# Designing a minibinder for a putative transcriptional regulator

The target is a putative transcriptional regulator from Alcanivoracaceae.

Target sequence: MPSSDTRDKIVAAALATFVEKGVASATMQAIRERAEVSNGSLFHFFANKQSLCEAVYLEGVRDYQSGLAAQLDQGGGARDVVAAVLRYHLEWTEGNRDWARFLSERGYTGWGEDLARQVEQANTALMSTVSAWVRRHVAEGTLKPVLSPEVVVATLLGPAQLLCRAWLASESAAAPTTHLRELVAVTWSALAA

Starting binder: MKPYRGLSDSILASVAFAADFFGEWFEDIARKLLGFDSVEELRRFKSRFKSPEELAEYLRRER

Co-folded model of the target and the binder:
């Protein structure tokens, strides 16, 4: 019986293949060969390339967002959490280059309704976590009182993602974490009461 | 278009382009902050610009 380790090998091989060749050019056979699994194992988990591609996308979203939510759930002062969120985003990108490229550059318009629903569920859970965090620190007087969760998310993630986008586009660019201290200072200045 | 004025033009531009990574939920945030009624309107608007810097400059000129 195929194991969860087998599924993980397939997902990892699929991600690498999609990034290397593009989704259109990737084949289930190439993915199977890279994963070093049998056809029986591959098709036990994934009926076709579309379902595998959707699973790869969803797992990337879930991995990123669960770690982000963990930073927001940590206690402590608001500035420390801002720093943790920014460090997490930059480090996740550096440690997950293929995932970051896949999520950034592939464009997943036309995904099935089931994937879209699951992604929306994940997004809703993340925004609930962000909202709770924002309300708490507004009530404590550490964040500006007019900030909506949407503005906070935009301020936290917009500039950080631009730095990551530049790094993903150029192998010679300085690692995003090189900018962490300055990014924290600028971001906190925009949010703090 | 009626951009949210509590954020700098650079941040507004970065949000519009960061949506490529984060997907439709962030696109909806960008739409709201730039003052569009729909994501489709945001996408059409954003397609006029090749970079966040071009968009930020446009927003600055429109003040």

All structures and binding outcomes here are computed predictions, and none has been measured.

## S14→E + F21→R

Q: Which is predicted to bind more strongly, the starting binder or its S14→E + F21→R variant?

A: The starting binder, by far, so it remains the parent sequence. Its F21 nestles among target residues including Y64, H89 and L103, while its S14 lies against target G158 and L162. The variant has no reliable pose, possibly because burying charges here is costly.

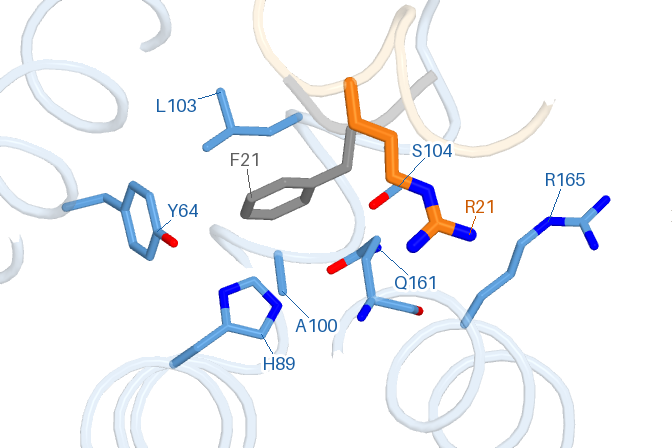
F21→R overlaid on the parent's pose near target Y64, H89 and L103, with the old side chain gray, the new one orange and target residues blue. These views use one predicted model apiece and draw its polar contacts as dashes; some don't hold up in repeat predictions, and the text doesn't count them.

## V15→Q + I29→M + P52→A

Q: True or false: V15→Q + I29→M + P52→A strengthens predicted binding.

A: False; it gets much weaker. In the parent, V15 meets target A154, I29 meets target E150 and V153, and P52 meets target L162. This design cannot be placed confidently. Polar glutamine may suit its nonpolar spot poorly, but any of the mutations could be responsible.

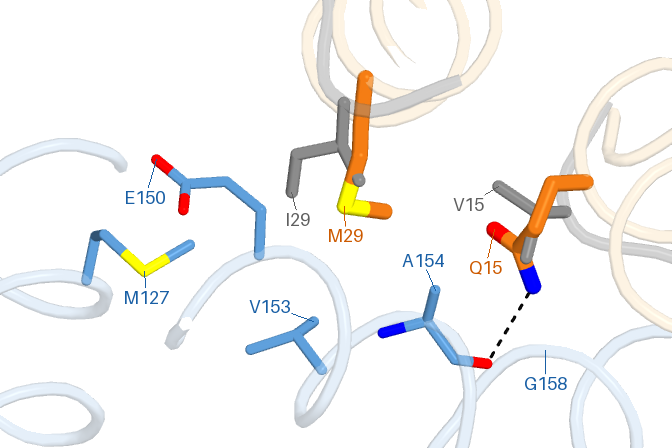
I29→M and V15→Q beside target E150, V153 and A154.

## F17→W + F21→I

Q: Should we expect F17→W + F21→I to bind worse than the parent sequence?

A: Yes, far worse, and no clear pose emerges. Binder F17 only grazes target L162 and R165, whereas binder F21 is well surrounded. Branched isoleucine may fail to replace the flat ring, or tryptophan may crowd the edge.

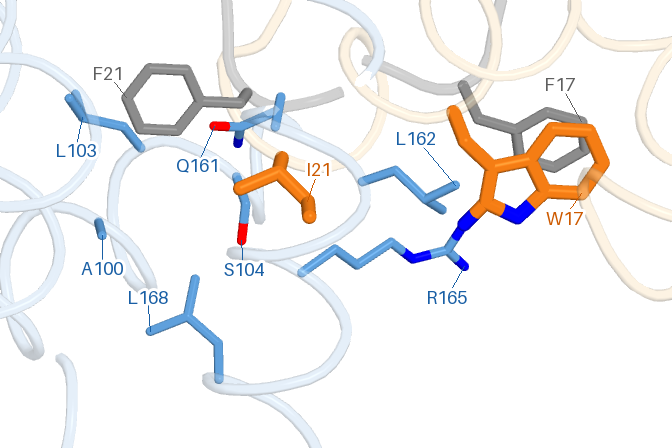
F21→I and F17→W with target L103, Q161, L162 and R165.

## D20→P + R44→E

Q: Up, down or flat: where does D20→P + R44→E take predicted binding?

A: Up, and this design becomes the parent sequence. In the binder's loop, D20 only brushes target L103 and S104, but P20 makes a backbone hydrogen bond to target R165. The backbones of binder F22 and G23 gain hydrogen bonds to target Y57, although binder F21 loses target W92 and A100. Proline may stiffen the loop in a useful shape. Binder position 44 makes no lasting contact either way, yet its charge reversal could contribute.

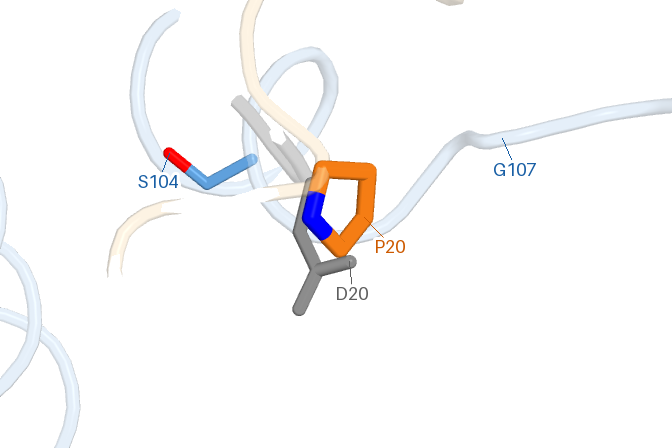
D20→P near target S104 and G107.

## A18→L + R43→E

Q: Suppose someone swaps in A18→L + R43→E. Is that a predicted upgrade?

A: No, a steep downgrade, with no dependable pose. A18, in the binder's first helix, fits against target G158 and Q161, where leucine may lack room. Binder R43 only skims target T109, though its mutation cannot be ruled out.

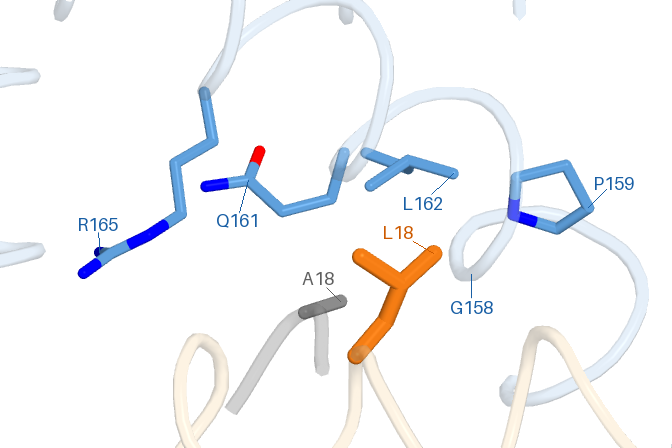
A18→L beside target G158, Q161 and L162.

## Y4→E + A18→S + I29→L

Q: Is modelled binding tighter or looser after Y4→E + A18→S + I29→L?

A: Much looser. The parent's Y4 rests on target V151, its A18 on target G158 and Q161, and its I29 on target M127, E150 and V153. Added polarity or altered branching could spoil these fits, but the new placement is too uncertain to tell.

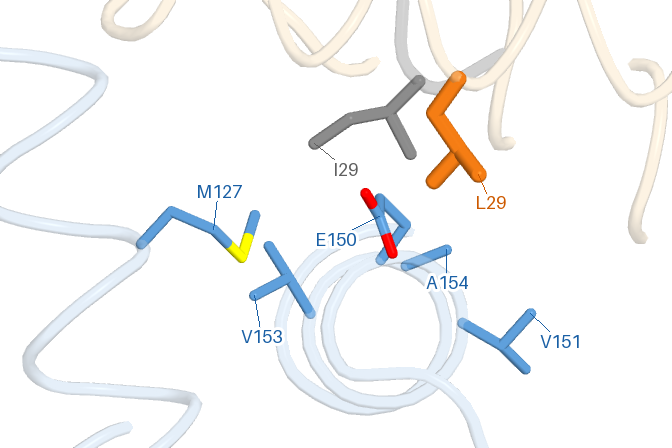
I29→L among target M127, E150 and V153.

## S10→P + L33→V

Q: Rank S10→P + L33→V against the parent sequence: which is predicted to bind more strongly?

A: The variant, by a wide margin, and it becomes the parent. In the binder's second helix, L33 only grazes the target, while the shorter V33 settles onto nonpolar target V151. Binder position 10 has no steady contact before or after, but proline might stabilize the start of the first helix. Binder L7 also gains target T155, and binder E24 gains packing with target G107 and a hydrogen bond to the target's Y108 backbone. Neither mutation can claim sole credit.

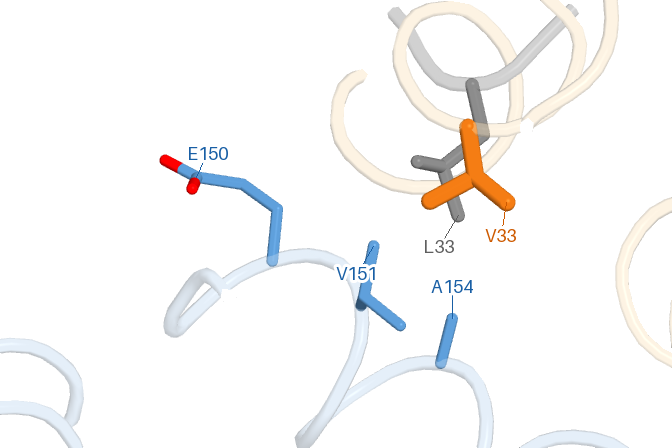
L33→V beside target E150, V151 and A154.

## E24→D + S51→N

Q: True or false: E24→D + S51→N improves computed binding.

A: False; it is essentially unchanged, and the parent stays. Binder E24 hydrogen-bonds to target Y108 and T109, whereas the shorter D24 simply leans on Y108. Binder W25 gains target L157, and binder position 51 remains without steady contact. The lost bonds seem dispensable, or are compensated.

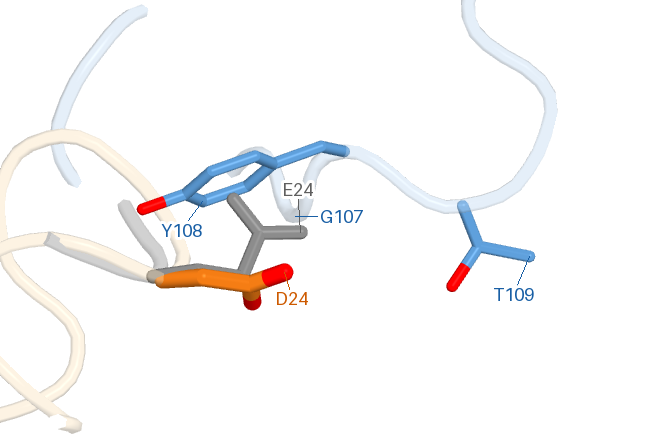
E24→D with target G107, Y108 and T109.

## Y4→L + E24→D

Q: Is Y4→L + E24→D expected to bind worse than the parent sequence?

A: Yes, much worse. Binder L4 still meets target V151, but binder D24 only brushes the target. Among other shifts, binder L7 loses target T155 and binder I29 loses target A154. Since E24→D is tolerated alongside S51→N, losing tyrosine's broad ring is the likelier cause.

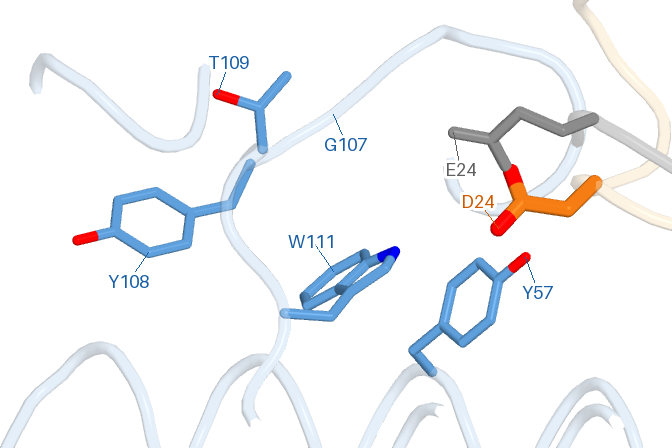
E24→D amid target Y57, Y108, T109 and W111.

## G23→I + P52→Y

Q: Does predicted binding go up, go down or stay flat with G23→I + P52→Y?

A: Sharply down, leaving no trustworthy pose. Binder G23 sits in the loop, lightly touching target residues including Y57 and L103, and may need a backbone shape that isoleucine resists. Tyrosine could also be too bulky where binder P52 meets target L162.

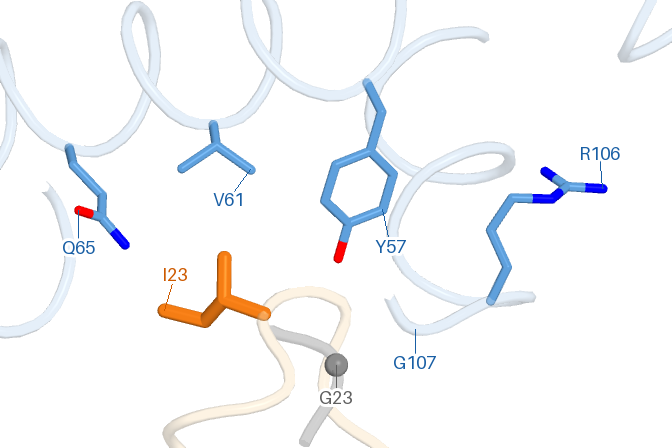
G23→I overlaid on the parent's pose near target Y57, R106 and G107.

## A18→Q + F21→T + F22→V

Q: Would swapping in A18→Q + F21→T + F22→V upgrade modelled binding?

A: No, it is a major downgrade. Binder F21 and F22 both press against target Y64. Removing both rings while enlarging binder A18 probably empties one space and crowds another, though no reliable pose confirms this.

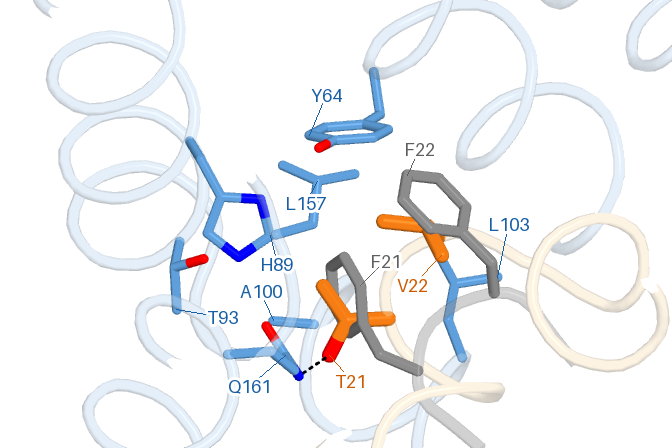
F21→T and F22→V near target Y64, H89 and L103.

## E24→D + L42→F + E62→Q

Q: Tighter or looser predicted binding after E24→D + L42→F + E62→Q?

A: Tighter, and all three mutations carry forward. Binder D24 gives up glutamate's contacts with target G107, Y108 and T109, while binder W25 gains target L157, as in the other E24→D designs. Binder positions 42 and 62 have no steady target contact before or after, so the contacts do not explain the gain.

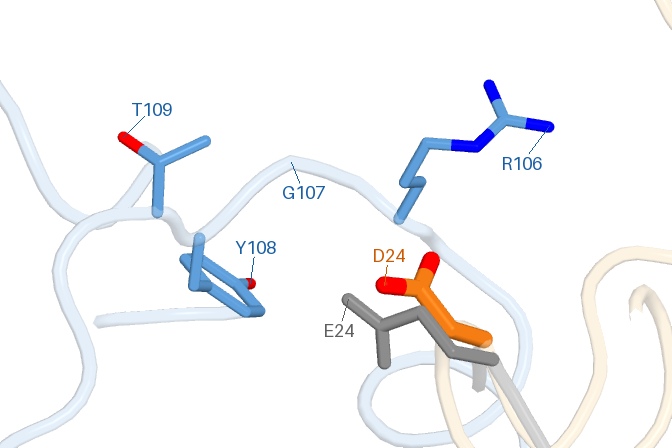
E24→D near target G107, Y108 and T109.

## A19→L + F21→D + V33→L

Q: Which ranks higher for predicted binding, A19→L + F21→D + V33→L or the parent sequence?

A: The parent, by far. Its F21 contacts target Y64, H89 and Q161, a setting probably unsuited to a small, charged aspartate. Its A19 skims target R165 and its V33 rests on target V151, so the leucines may matter too. The variant's placement is unresolved.

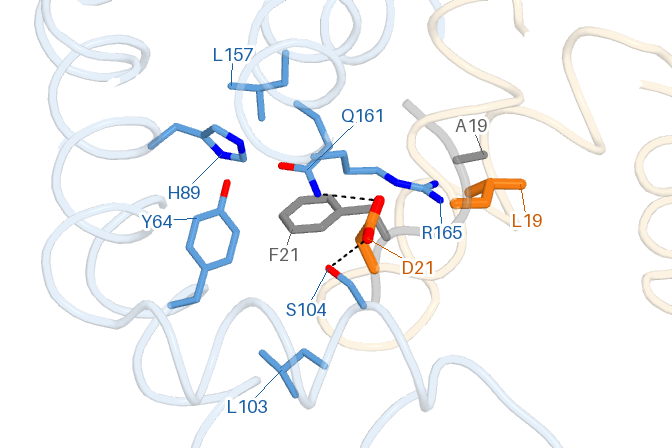
F21→D and A19→L with target Y64, H89, Q161 and R165.

## L7→Q + P20→F

Q: True or false: L7→Q + P20→F strengthens modelled binding.

A: False; it weakens greatly, with no convincing pose. Binder L7 covers target V151 and T155, and the backbone of binder P20 bonds to target R165. The design may lose both nonpolar packing and loop rigidity.

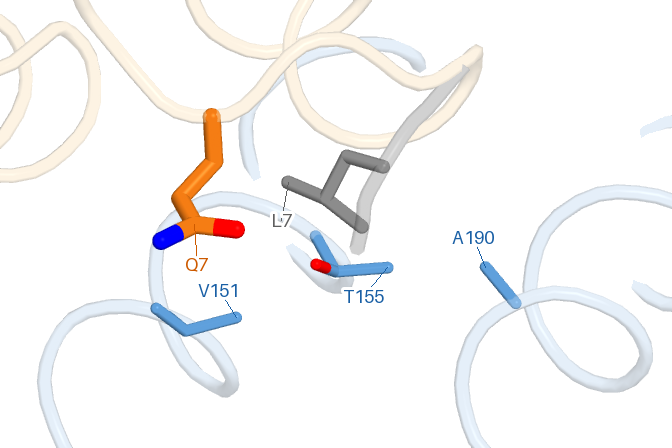
L7→Q overlaid on the parent's pose beside target V151, T155 and A190.

## P20→A + F22→Y

Q: Should we expect P20→A + F22→Y to bind worse than the parent sequence?

A: Yes, far worse. Binder F22 lies against target Y64, Q65 and L103, and its backbone bonds to target Y57 and L103. An added hydroxyl may not fit there, or alanine may slacken the loop. The new pose is too uncertain to decide.

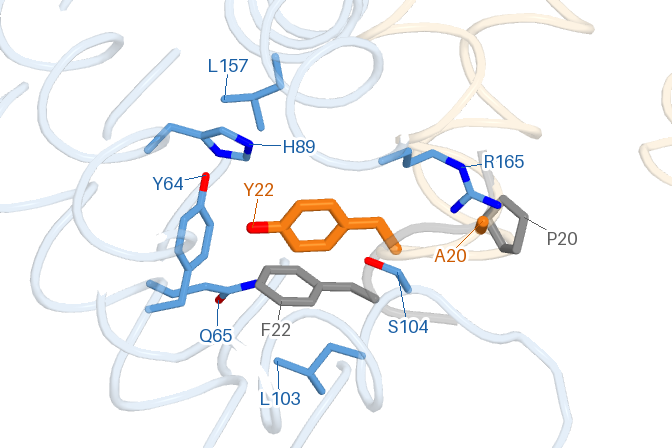
F22→Y and P20→A overlaid on the parent's pose near target Y64, L103 and R165.

## I11→V + V33→I

Q: Up, down or flat: how does I11→V + V33→I affect computed binding?

A: Far down. Binder I11 reaches target V186, while the shorter V11 merely grazes target P159. Binder I33 keeps target V151 and adds E150, but binder I29 loses target A154. Each mutation changes just one carbon, suggesting a closely fitted surface.

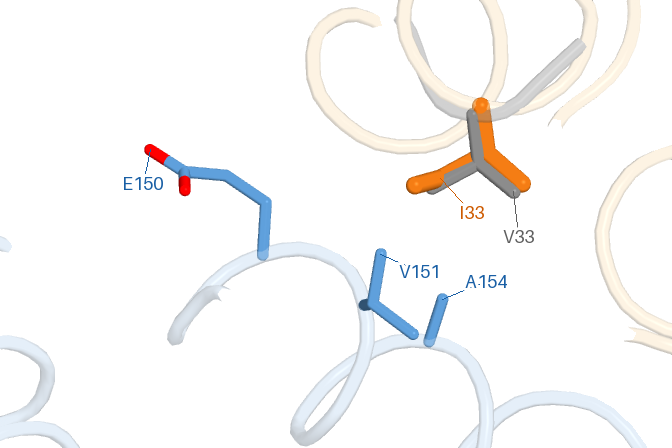
V33→I next to target E150, V151 and A154.

## V15→L + R43→Q

Q: Suppose V15→L + R43→Q goes in. Is that an upgrade for predicted binding?

A: No, a large downgrade. Binder L15 keeps valine's contact with target A154, and binder position 43 still has no steady partner. However, binder S14 slips from target P159 to L162, and target R165 bonds to the binder's backbone at F17 instead of P20. The larger leucine may be nudging the first helix.

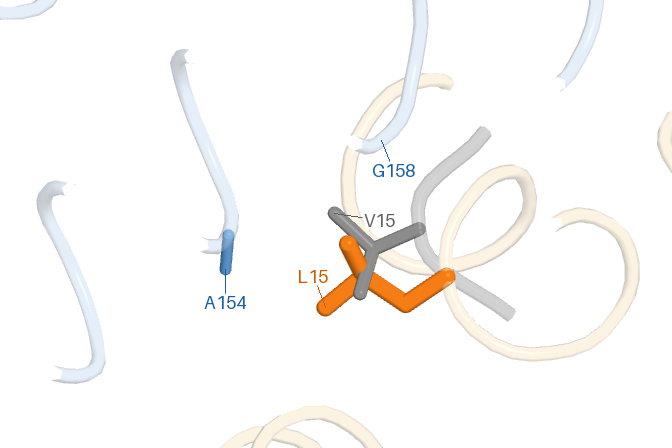
V15→L beside target A154 and G158.

## The resulting design

The best design carries S10→P + D20→P + E24→D + L33→V + L42→F + R44→E + E62→Q and is predicted to bind far better than the starting binder.

Final sequence: MKPYRGLSDPILASVAFAAPFFGDWFEDIARKVLGFDSVEEFREFKSRFKSPEELAEYLRRQR

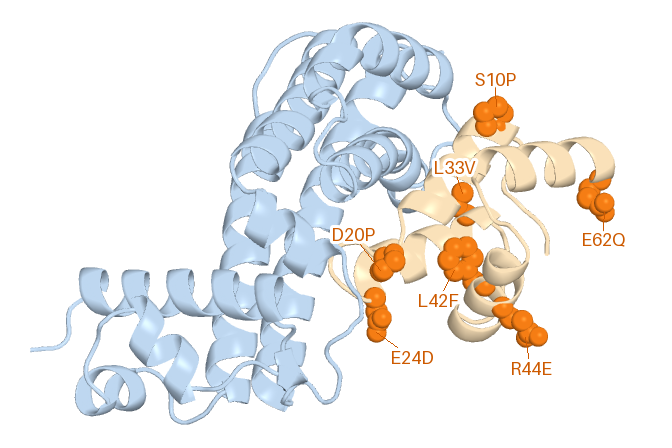
The final complex, with the target pale blue, the binder pale orange and side chains that differ from the start as orange spheres.

## What this target wants from a binder

The predictions favor an aromatic center. Binder F21 and F22 gather around target Y64, while binder W25 and F26, never mutated here, cover target V153 and L157. Around them, the favored binder has closely sized, largely nonpolar side chains: Y4, L7 and V33 on target V151, I11 on target V186, V15 and I29 on target A154, and P52 on target L162. Small residues appear to suit binder positions 14 and 18.

Prolines at binder positions 10 and 20 accompany predicted gains, though neither is tested alone, and the hydrogen bonds of binder E24 appear optional. The predictions disfavor designs that remove the ring from binder F21, enlarge binder A18 or V15, or put polar groups into the nonpolar contacts. Because every design combines mutations, these preferences remain inferences.